# Shaping a minibinder against glutamyl-tRNA amidotransferase

The target was a bacterial glutamyl-tRNA amidotransferase.

Target sequence: MSLLDRINADIKEAMKARDSLRLSVLRMLKSAIDYAAIEKKTDSLPDDAIVQVIQKEAKKRQDSIAQYESAGRADAAAQESDEQKILQNYLPKQLSADELESLVKDAIAEAGATSRKAMGQVMKIAVAKAAGRADGKSISALAGKLLS

Starting minibinder: SRRAERDVDEVLDAARRAGVDLRREDMEVFEDPYGNNFVTPRAEGREPFLEAEIEFLEEILEEMPEEEQEGMRRFLELLRRAAERQRRRERQ

The two are predicted to dock like this:
């Protein structure tokens, strides 16, 4: 009962229910999973890699929401938010900004990091602590800011 | 349509992240019987998304309401013809 099996079952149900938005989002997600499998040279991704793909796709929606809101496009922002909720259904509850900052600070302290030279070790620790509750780019951006 | 263009953009972005060189002109968009888009590249040998979708739809066809099955069979036939066109180009 893999995460991909769950996604495929949800695509089937979305087709039967004529849930056009959910079907569109999940078909896109399946494509992104397939390309990530090509990148990793594997026929199937493990669930933890699929979670990373989902987080990346949800982050793209978060960025679009911010852009549409700043442009006064509340209707477009609402659609992006609906898509993000569909993606987030497959993820553990995401960390808040304050929780993420604390996590990254803890990872820096555990690594004994004083500069970006230790970024690799900080990222290894921080990603493990996050346990799928934050995307890797958000973690690395914050770590880079704190180690600058 | 606007949804179709976005779906193409998302696939192109996913391919670029994976190091697969796809162009917008290489993309095909098919509309399923429910009005939803399926986007697939024509690109040779990169990823047989089209064949994976055909297999997935064949698995669910018998589970669909009888009145919807004919429409889905026609959609599958369109996809199968597209897959055959791709295989011929790959051999040449």
């Amino acid at each position: 009962m893999s995460l991909l099996d769950r996604i495929n079952a949800d695509i089937k149900e979305a087709m039967k229910a004529r849930d056009s938005l959910r079907l569109s989002v999940l078909r896109m997600l399946k494509s992104a999973i397939d390309y990530a499998a090509i990148e990793k040279k594997t026929d199937s991704l493990p669930d933890d890699a699929i979670v990373q793909v989902i987080q990346k796709e949800a982050k793209k929606r978060q960025d679009s929401i911010a852009q549409y809101e700043s442009a006064g496009r509340a209707d477009a922002a609402a659609q992006e938010s609906d898509e993000q909720k569909i993606l987030q259904n497959y993820l553990p509850k995401q960390l808040s900004a304050d929780e993420l900052e604390s996590l990254v600070k803890d990872a820096i302290a555990e690594a004994g990091a004083t500069s970006r030279k230790a970024m690799g070790q900080v990222m290894k620790i921080a990603v493990a602590k996050a346990a799928g509750r934050a995307d890797g780019k958000s973690i690395s951006a914050l770590a880079g800011k704190l180690l600058s | 349509s606007r949804r179709a263009e976005r779906d193409v953009d998302e696939v192109l972005d996913a391919a670029r992240r994976a190091g697969v060189d796809l162009r917008r002109e290489d993309m095909e968009v098919f509309e399923d019987p429910y009005g939803n888009n399926f986007v697939t590249p024509r690109a040779e040998g990169r990823e047989p998304f089209l064949e994976a979708e055909i297999e997935f739809l064949e698995e669910i066809l018998e589970e669909m309401p009888e009145e919807e099955q004919e429409g889905m069979r026609r959609f599958l036939e369109l996809l199968r013809r597209a897959a055959e066109r791709q295989r011929r180009r790959e051999r040449q």

All structures and effects on binding described here were computed from models of the complex, and none was measured.

## The loop at position 34 and the binder's helices

The first trial changed Tyr34 to Arg in a binder loop and gave a poorer predicted binder. The tyrosine had rested against target Met15 and Arg18, whereas the mutant could not be placed reliably on the target. A positive charge so near Arg18 may have been repelled.

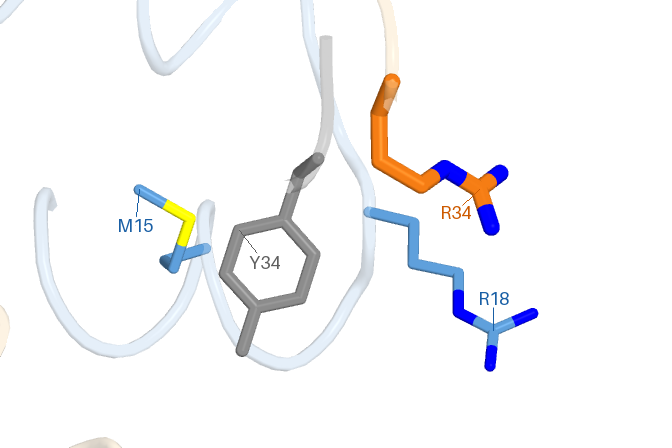
Binder Tyr34 to Arg beside target Met15 and Arg18, with the old side chain gray, the new one orange and target residues blue. Dashes in these pictures mark polar contacts in a single prediction; only those that persist from model to model count as bonds in the text.

Changing the same Tyr34 to Ser was also predicted to impair binding. The model again settled on no dependable arrangement, perhaps because serine is too short to reach the target's Met15 and Arg18.

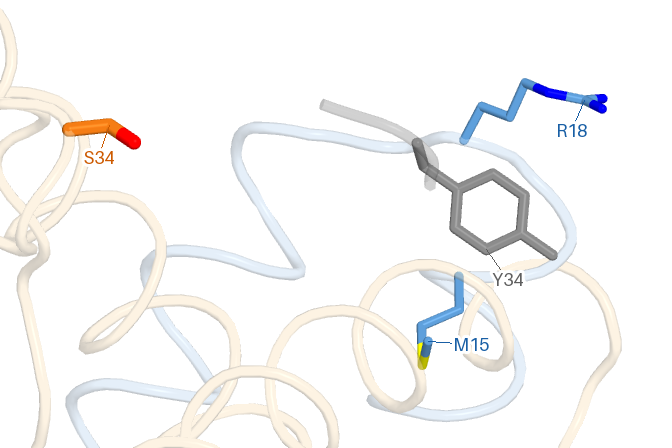
Tyr34 to Ser, overlaid on the earlier pose, with target Met15 and Arg18.

In the binder's second helix, Phe49 to Met was predicted to be harmless, and the starting design remained the baseline. Phenylalanine had lain against target Asp34 and Tyr35, while methionine met Ser31 and Tyr35. A flexible nonpolar chain could apparently cover that tyrosine about as well as a ring.

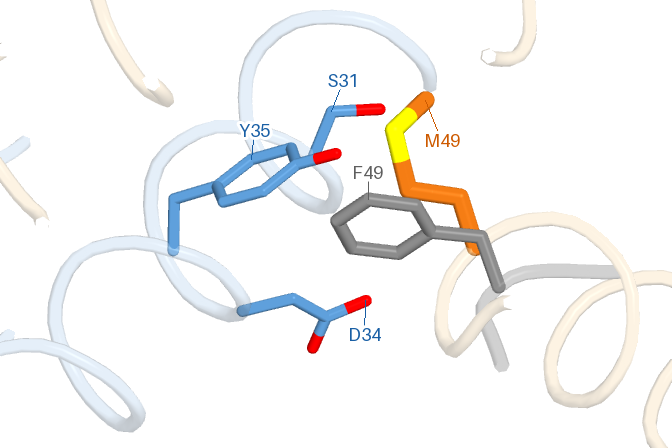
Phe49 to Met, with target Ser31, Asp34 and Tyr35.

With Arg17 to Ile, in the first helix, the modelled interface improved, and this variant became the baseline. Arginine had pressed against target Lys56, which isoleucine only grazed, and binder Asn36 lost its hydrogen bond to target Ser20. Those contacts do not explain the gain, though removing a positive charge from beside a lysine may have helped.

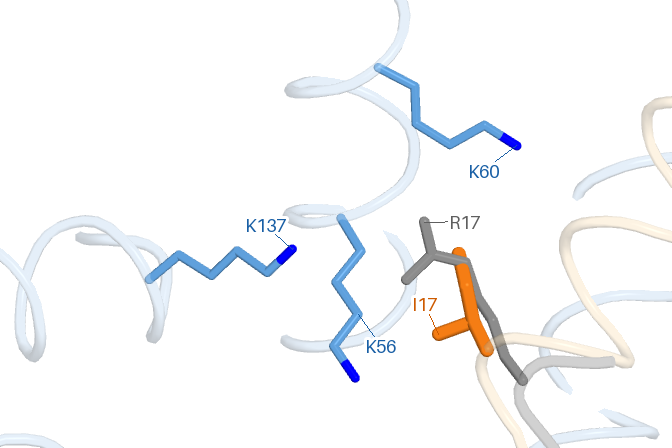
Arg17 to Ile, with target Lys56, Lys60 and Lys137.

Glu59 to Leu, in the second helix, lowered predicted affinity. The glutamate had made only glancing contact with target Lys12, yet without it the binder's placement became uncertain. Opposite charges attract without close packing, so the acid may have contributed more than its contact suggested.

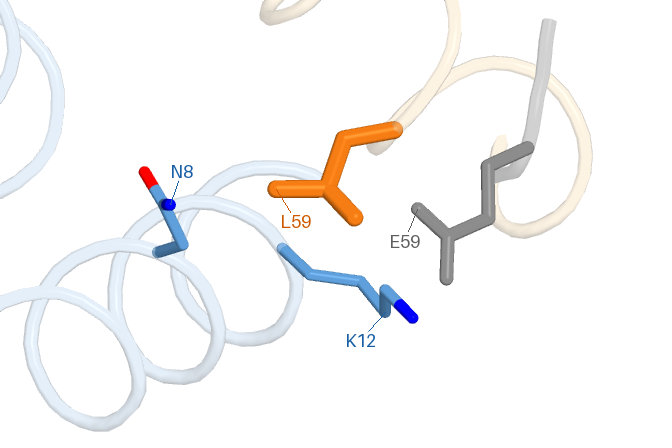
Glu59 to Leu, overlaid on the earlier pose, with target Asn8 and Lys12.

On the binder's second strand, Asn37 to Leu was predicted to be harmful. Neither side chain did more than brush target Arg27, so the cause may have lain elsewhere. Binder Ile17 and Val20 gained packing, but Ala14, Ala15 and Ala18 lost theirs against target Ala32 and Tyr35.

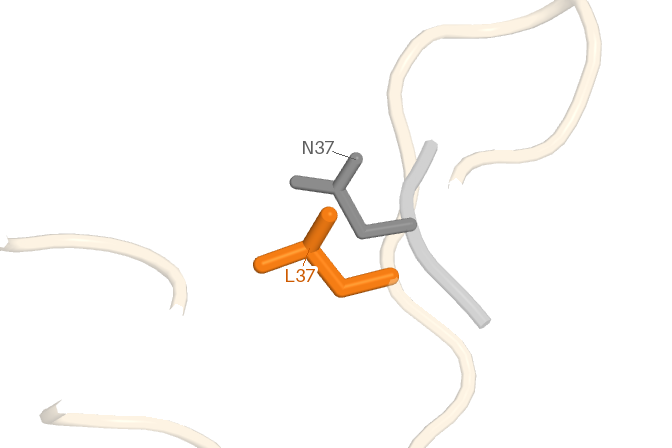
Asn37 to Leu, with no target residue close enough to be drawn.

Back in the loop, Tyr34 to Gln produced a better predicted binder and was carried forward alongside Ile17. Glutamine kept the packing against target Arg18 and added a hydrogen bond to the backbone of Met15. Its neutral amide seems to have offered both reach and a suitable polar group. Elsewhere, binder Val11 met target Met28 and Ile17 settled against target Val53 and Lys56, while the first helix's alanines gave up contacts with target Ala32 and Tyr35.

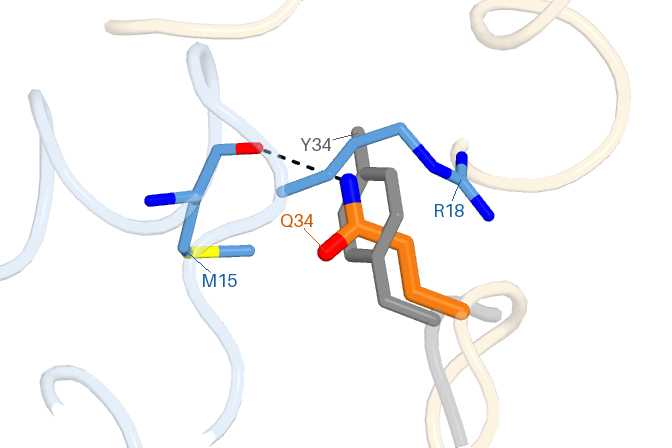
Tyr34 to Gln, with target Met15 and Arg18.

## The first helix against target Met28

The modelled interface deteriorated when the next trial changed binder Val11 to Glu. Valine had sat against target Met28 and Ser31. Glutamate instead hydrogen-bonded to Ser31 and Tyr35, and the binder shifted, losing packing made by its Ile17 and Val20. The new bonds probably could not repay that loss and the cost of drawing a charge out of water.

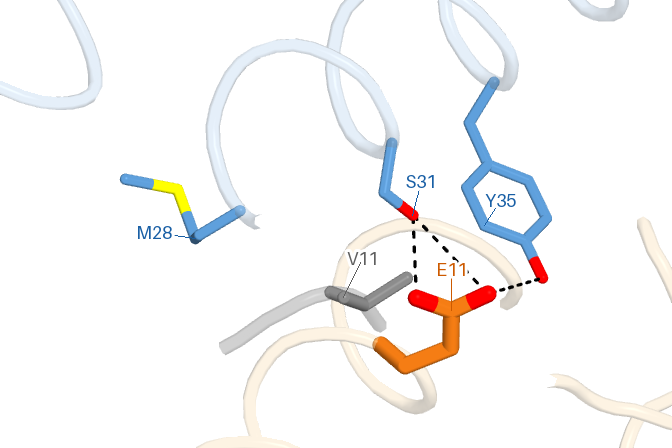
Val11 to Glu, with target Met28, Ser31 and Tyr35.

One helical turn along, Ala14 to Leu made predicted affinity far lower. Alanine had fitted against target Met28, and with leucine no trustworthy complex emerged. The likely reason is crowding, since closely packed helices can leave room for little more than a methyl group.

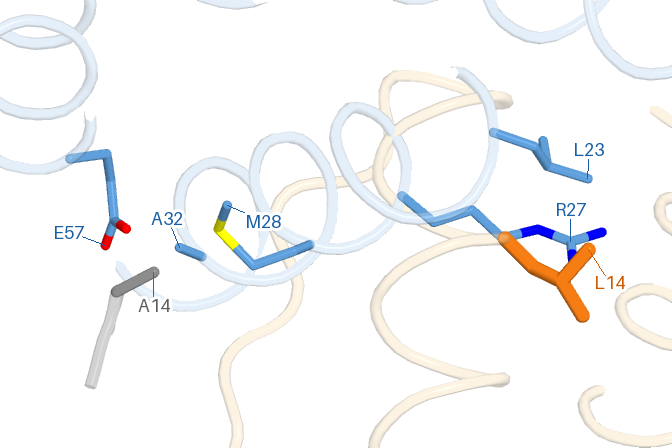
Ala14 to Leu, overlaid on the earlier pose, with target residues including Arg27, Met28 and Ala32.

## The second helix near target Lys12

Binder Glu59 to Lys was predicted to impair binding severely. In this baseline the glutamate formed a salt bridge with target Lys12, while the lysine variant had no well-defined position on the target. Together with the leucine trial, this suggested a preference for negative charge here, with lysine turning attraction into repulsion.

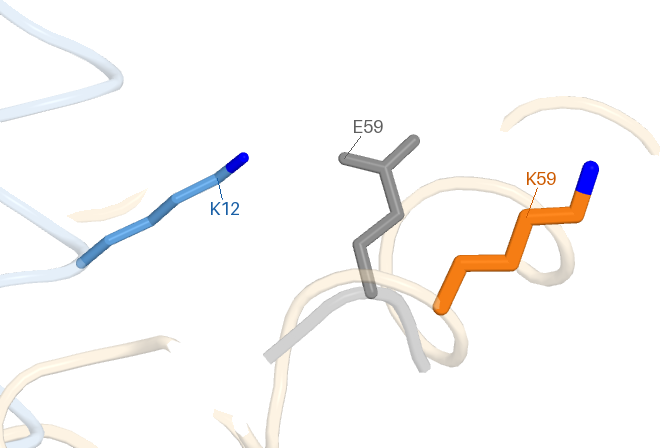
Glu59 to Lys, overlaid on the earlier pose, with target Lys12.

Nearby, Phe56 to Asn yielded a poorer predicted binder. The ring had spanned target Asn8, Ile11 and Lys12, of which the small, polar asparagine reached only Lys12. Gains elsewhere, including a salt bridge from binder Glu53 to target Arg27, evidently did not compensate.

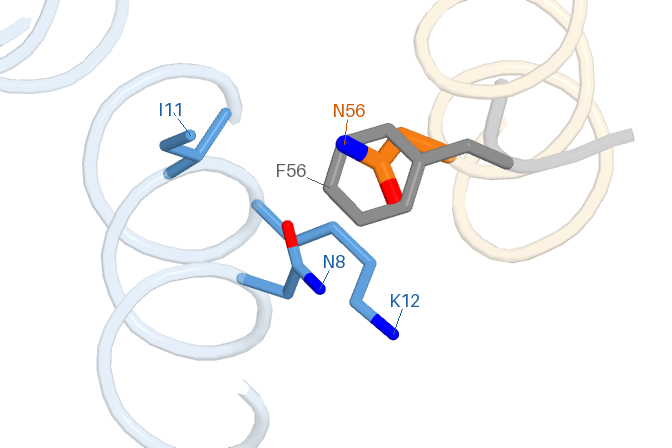
Phe56 to Asn, with target Asn8, Ile11 and Lys12.

Phe56 to Leu was predicted to be very harmful. Although leucine is also hydrophobic, the model could no longer dock the binder with confidence. Both substitutions pointed to a need for the broad aromatic ring, but the contacts do not explain why leucine fared worse than asparagine.

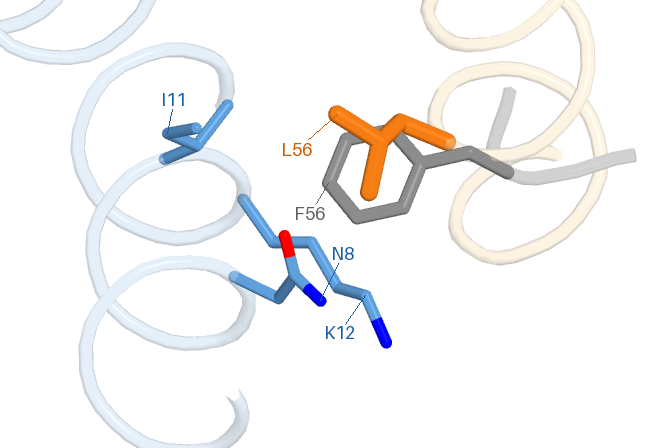
Phe56 to Leu, with target Asn8, Ile11 and Lys12.

## The strands and their connecting loop

On the second strand, Pro41 to Ile gave a far poorer predicted binder. Proline had nestled against target Tyr35, and the mutant's binding geometry was unresolved. Because proline also restricts the backbone, the mutation may have disturbed the local shape along with the contact.

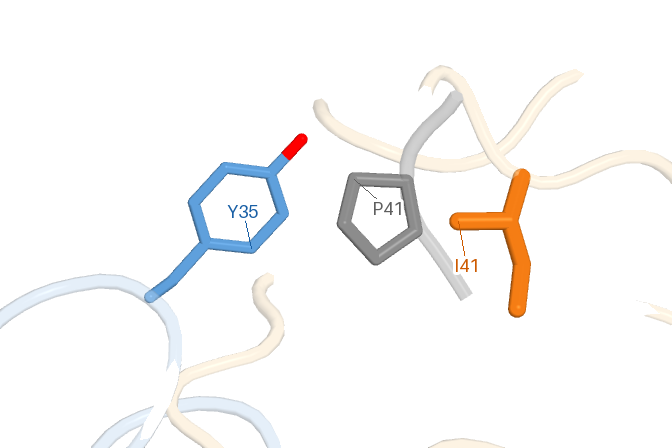
Pro41 to Ile, overlaid on the earlier pose, with target Tyr35.

Predicted affinity was lower with Met27 to Ile, on the binder's first strand. Neither residue touched the target consistently, so the contacts offer no explanation. An effect on the binder's own packing is possible.

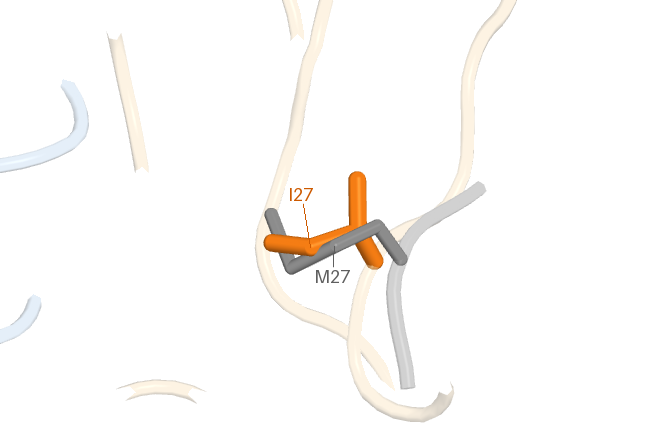
Met27 to Ile, with no target residue near enough to show.

In the loop, Gln34 to Val caused the modelled interface to deteriorate. Valine lay against target Arg18 and Leu23, and binder Asn36 gained a hydrogen bond to the backbone of target Ser20. Valine's side chain could not replace the hydrogen bond to target Met15, however, which supported the idea that glutamine's advantage came from its amide.

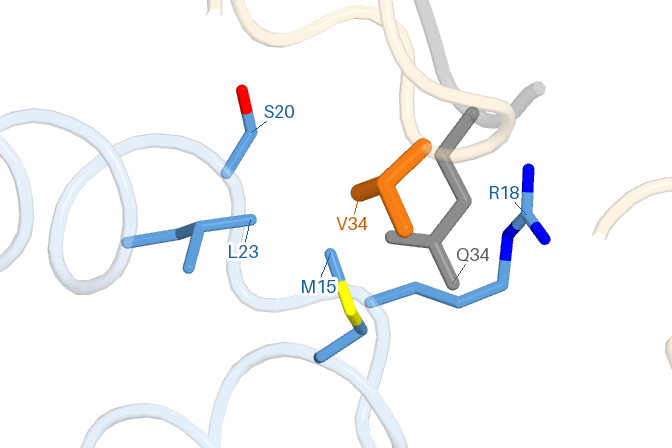
Gln34 to Val, with target Met15, Arg18, Ser20 and Leu23.

## Around target Tyr35, Glu80 and Glu83

Ala15 to Val, in the binder's first helix, was predicted to impair binding. Alanine had scarcely reached target Ala32, whereas valine packed against both Ala32 and Tyr35. Added contact does not explain a loss, but valine branches close to the backbone and may have suited the helix less well.

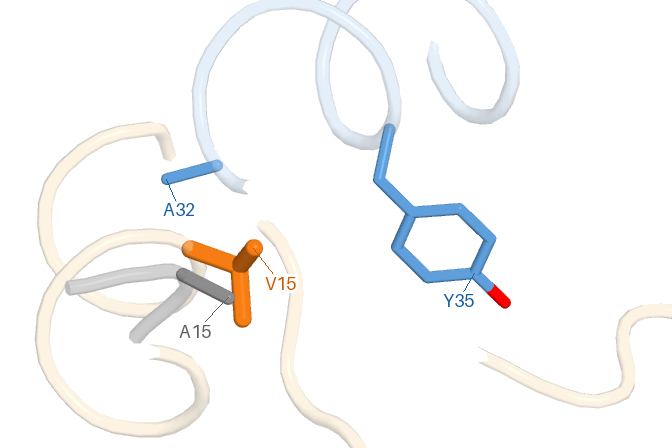
Ala15 to Val, with target Ala32 and Tyr35.

Near the start of that helix, Arg6 to Lys sharply lowered predicted affinity. Arginine had formed salt bridges with target Glu80 and Glu83, despite lying close to Arg61. Lysine kept the charge, yet no convincing placement was found. Arginine's longer reach and forked tip may be needed to engage these acids.

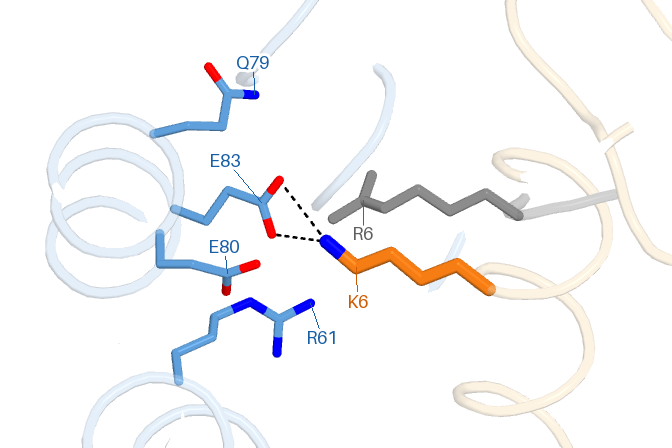
Arg6 to Lys, with target Arg61, Gln79, Glu80 and Glu83.

A turn away, Glu10 to Arg was predicted to improve binding and joined the baseline. Glutamate had paired with target Lys60 and Arg61 but sat near the like-charged Glu57. Arginine instead formed salt bridges with Glu80 and Glu83 and packed against Met28 and Arg61, which apparently outweighed its own nearness to Arg61's charge. Meanwhile, binder Arg6 no longer lay close to target Arg61, and binder Asp13 gained packing against target Lys60.

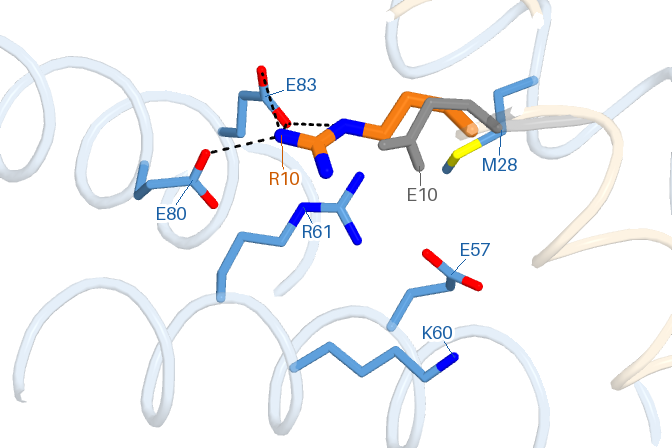
Glu10 to Arg, with target Met28, Glu57, Lys60, Arg61, Glu80 and Glu83.

With Phe49 to Lys, in the second helix, the modelled interface deteriorated greatly. In this baseline the ring covered target Tyr35, Ile38 and Glu39, and lysine traded that packing for a salt bridge to target Asp34. The first helix's contacts also moved from target Met28 and Lys60 toward Ala32 and Tyr35. Since methionine had been tolerated earlier, this position seemed to need nonpolar bulk.

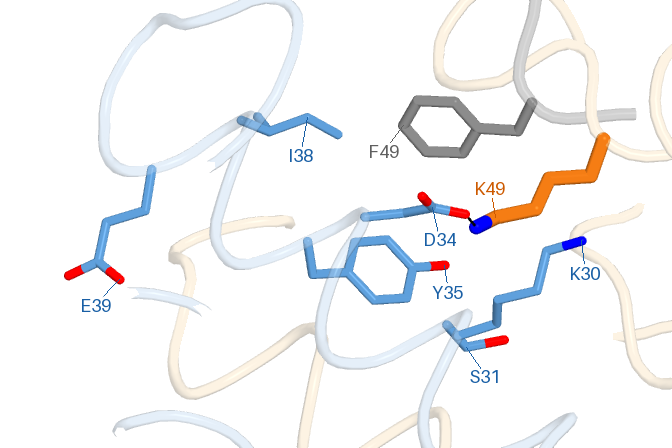
Phe49 to Lys, with target residues including Asp34, Tyr35, Ile38 and Glu39.

## The whole interface

The best design combined Arg17 to Ile, Tyr34 to Gln and Glu10 to Arg, and it was a far better predicted binder than the starting sequence.

Final minibinder: SRRAERDVDRVLDAARIAGVDLRREDMEVFEDPQGNNFVTPRAEGREPFLEAEIEFLEEILEEMPEEEQEGMRRFLELLRRAAERQRRRERQ

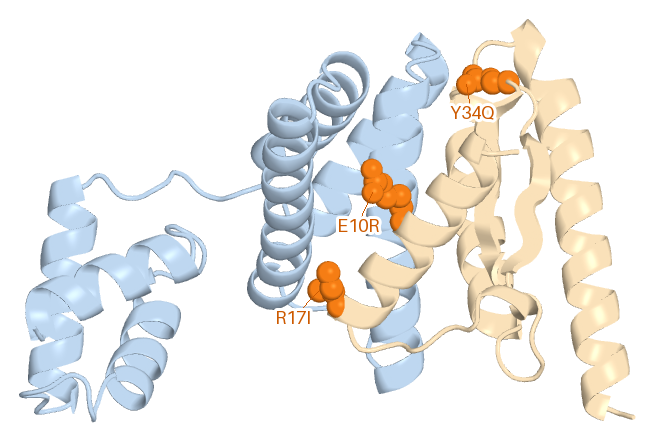
The final complex, with the target pale blue, the binder pale orange and side chains that differ from the start as orange spheres.

On the binder's first helix, the predictions favor arginines at positions 6 and 10, facing the target's acidic Glu80 and Glu83. Further along they favor nonpolar residues of closely matched size: Val11 and Ala14 against target Met28, a small Ala15, and Ile17 against target Val53 and Lys56.

Elsewhere on the binder, they favor glutamine at 34 to hydrogen-bond with the backbone of target Met15, and proline at 41 with a large nonpolar residue at 49 to cover target Tyr35. Position 56 did best with phenylalanine over target Asn8 and Ile11, and position 59 with an acid near target Lys12.

The models argue against extra bulk at binder positions 14 and 15, positive charge at 34 or 59, and trading nonpolar packing for charged contacts at 11 or 49. Even conservative swaps call for caution, since lysine at 6 and leucine at 56 were both predicted to weaken binding greatly.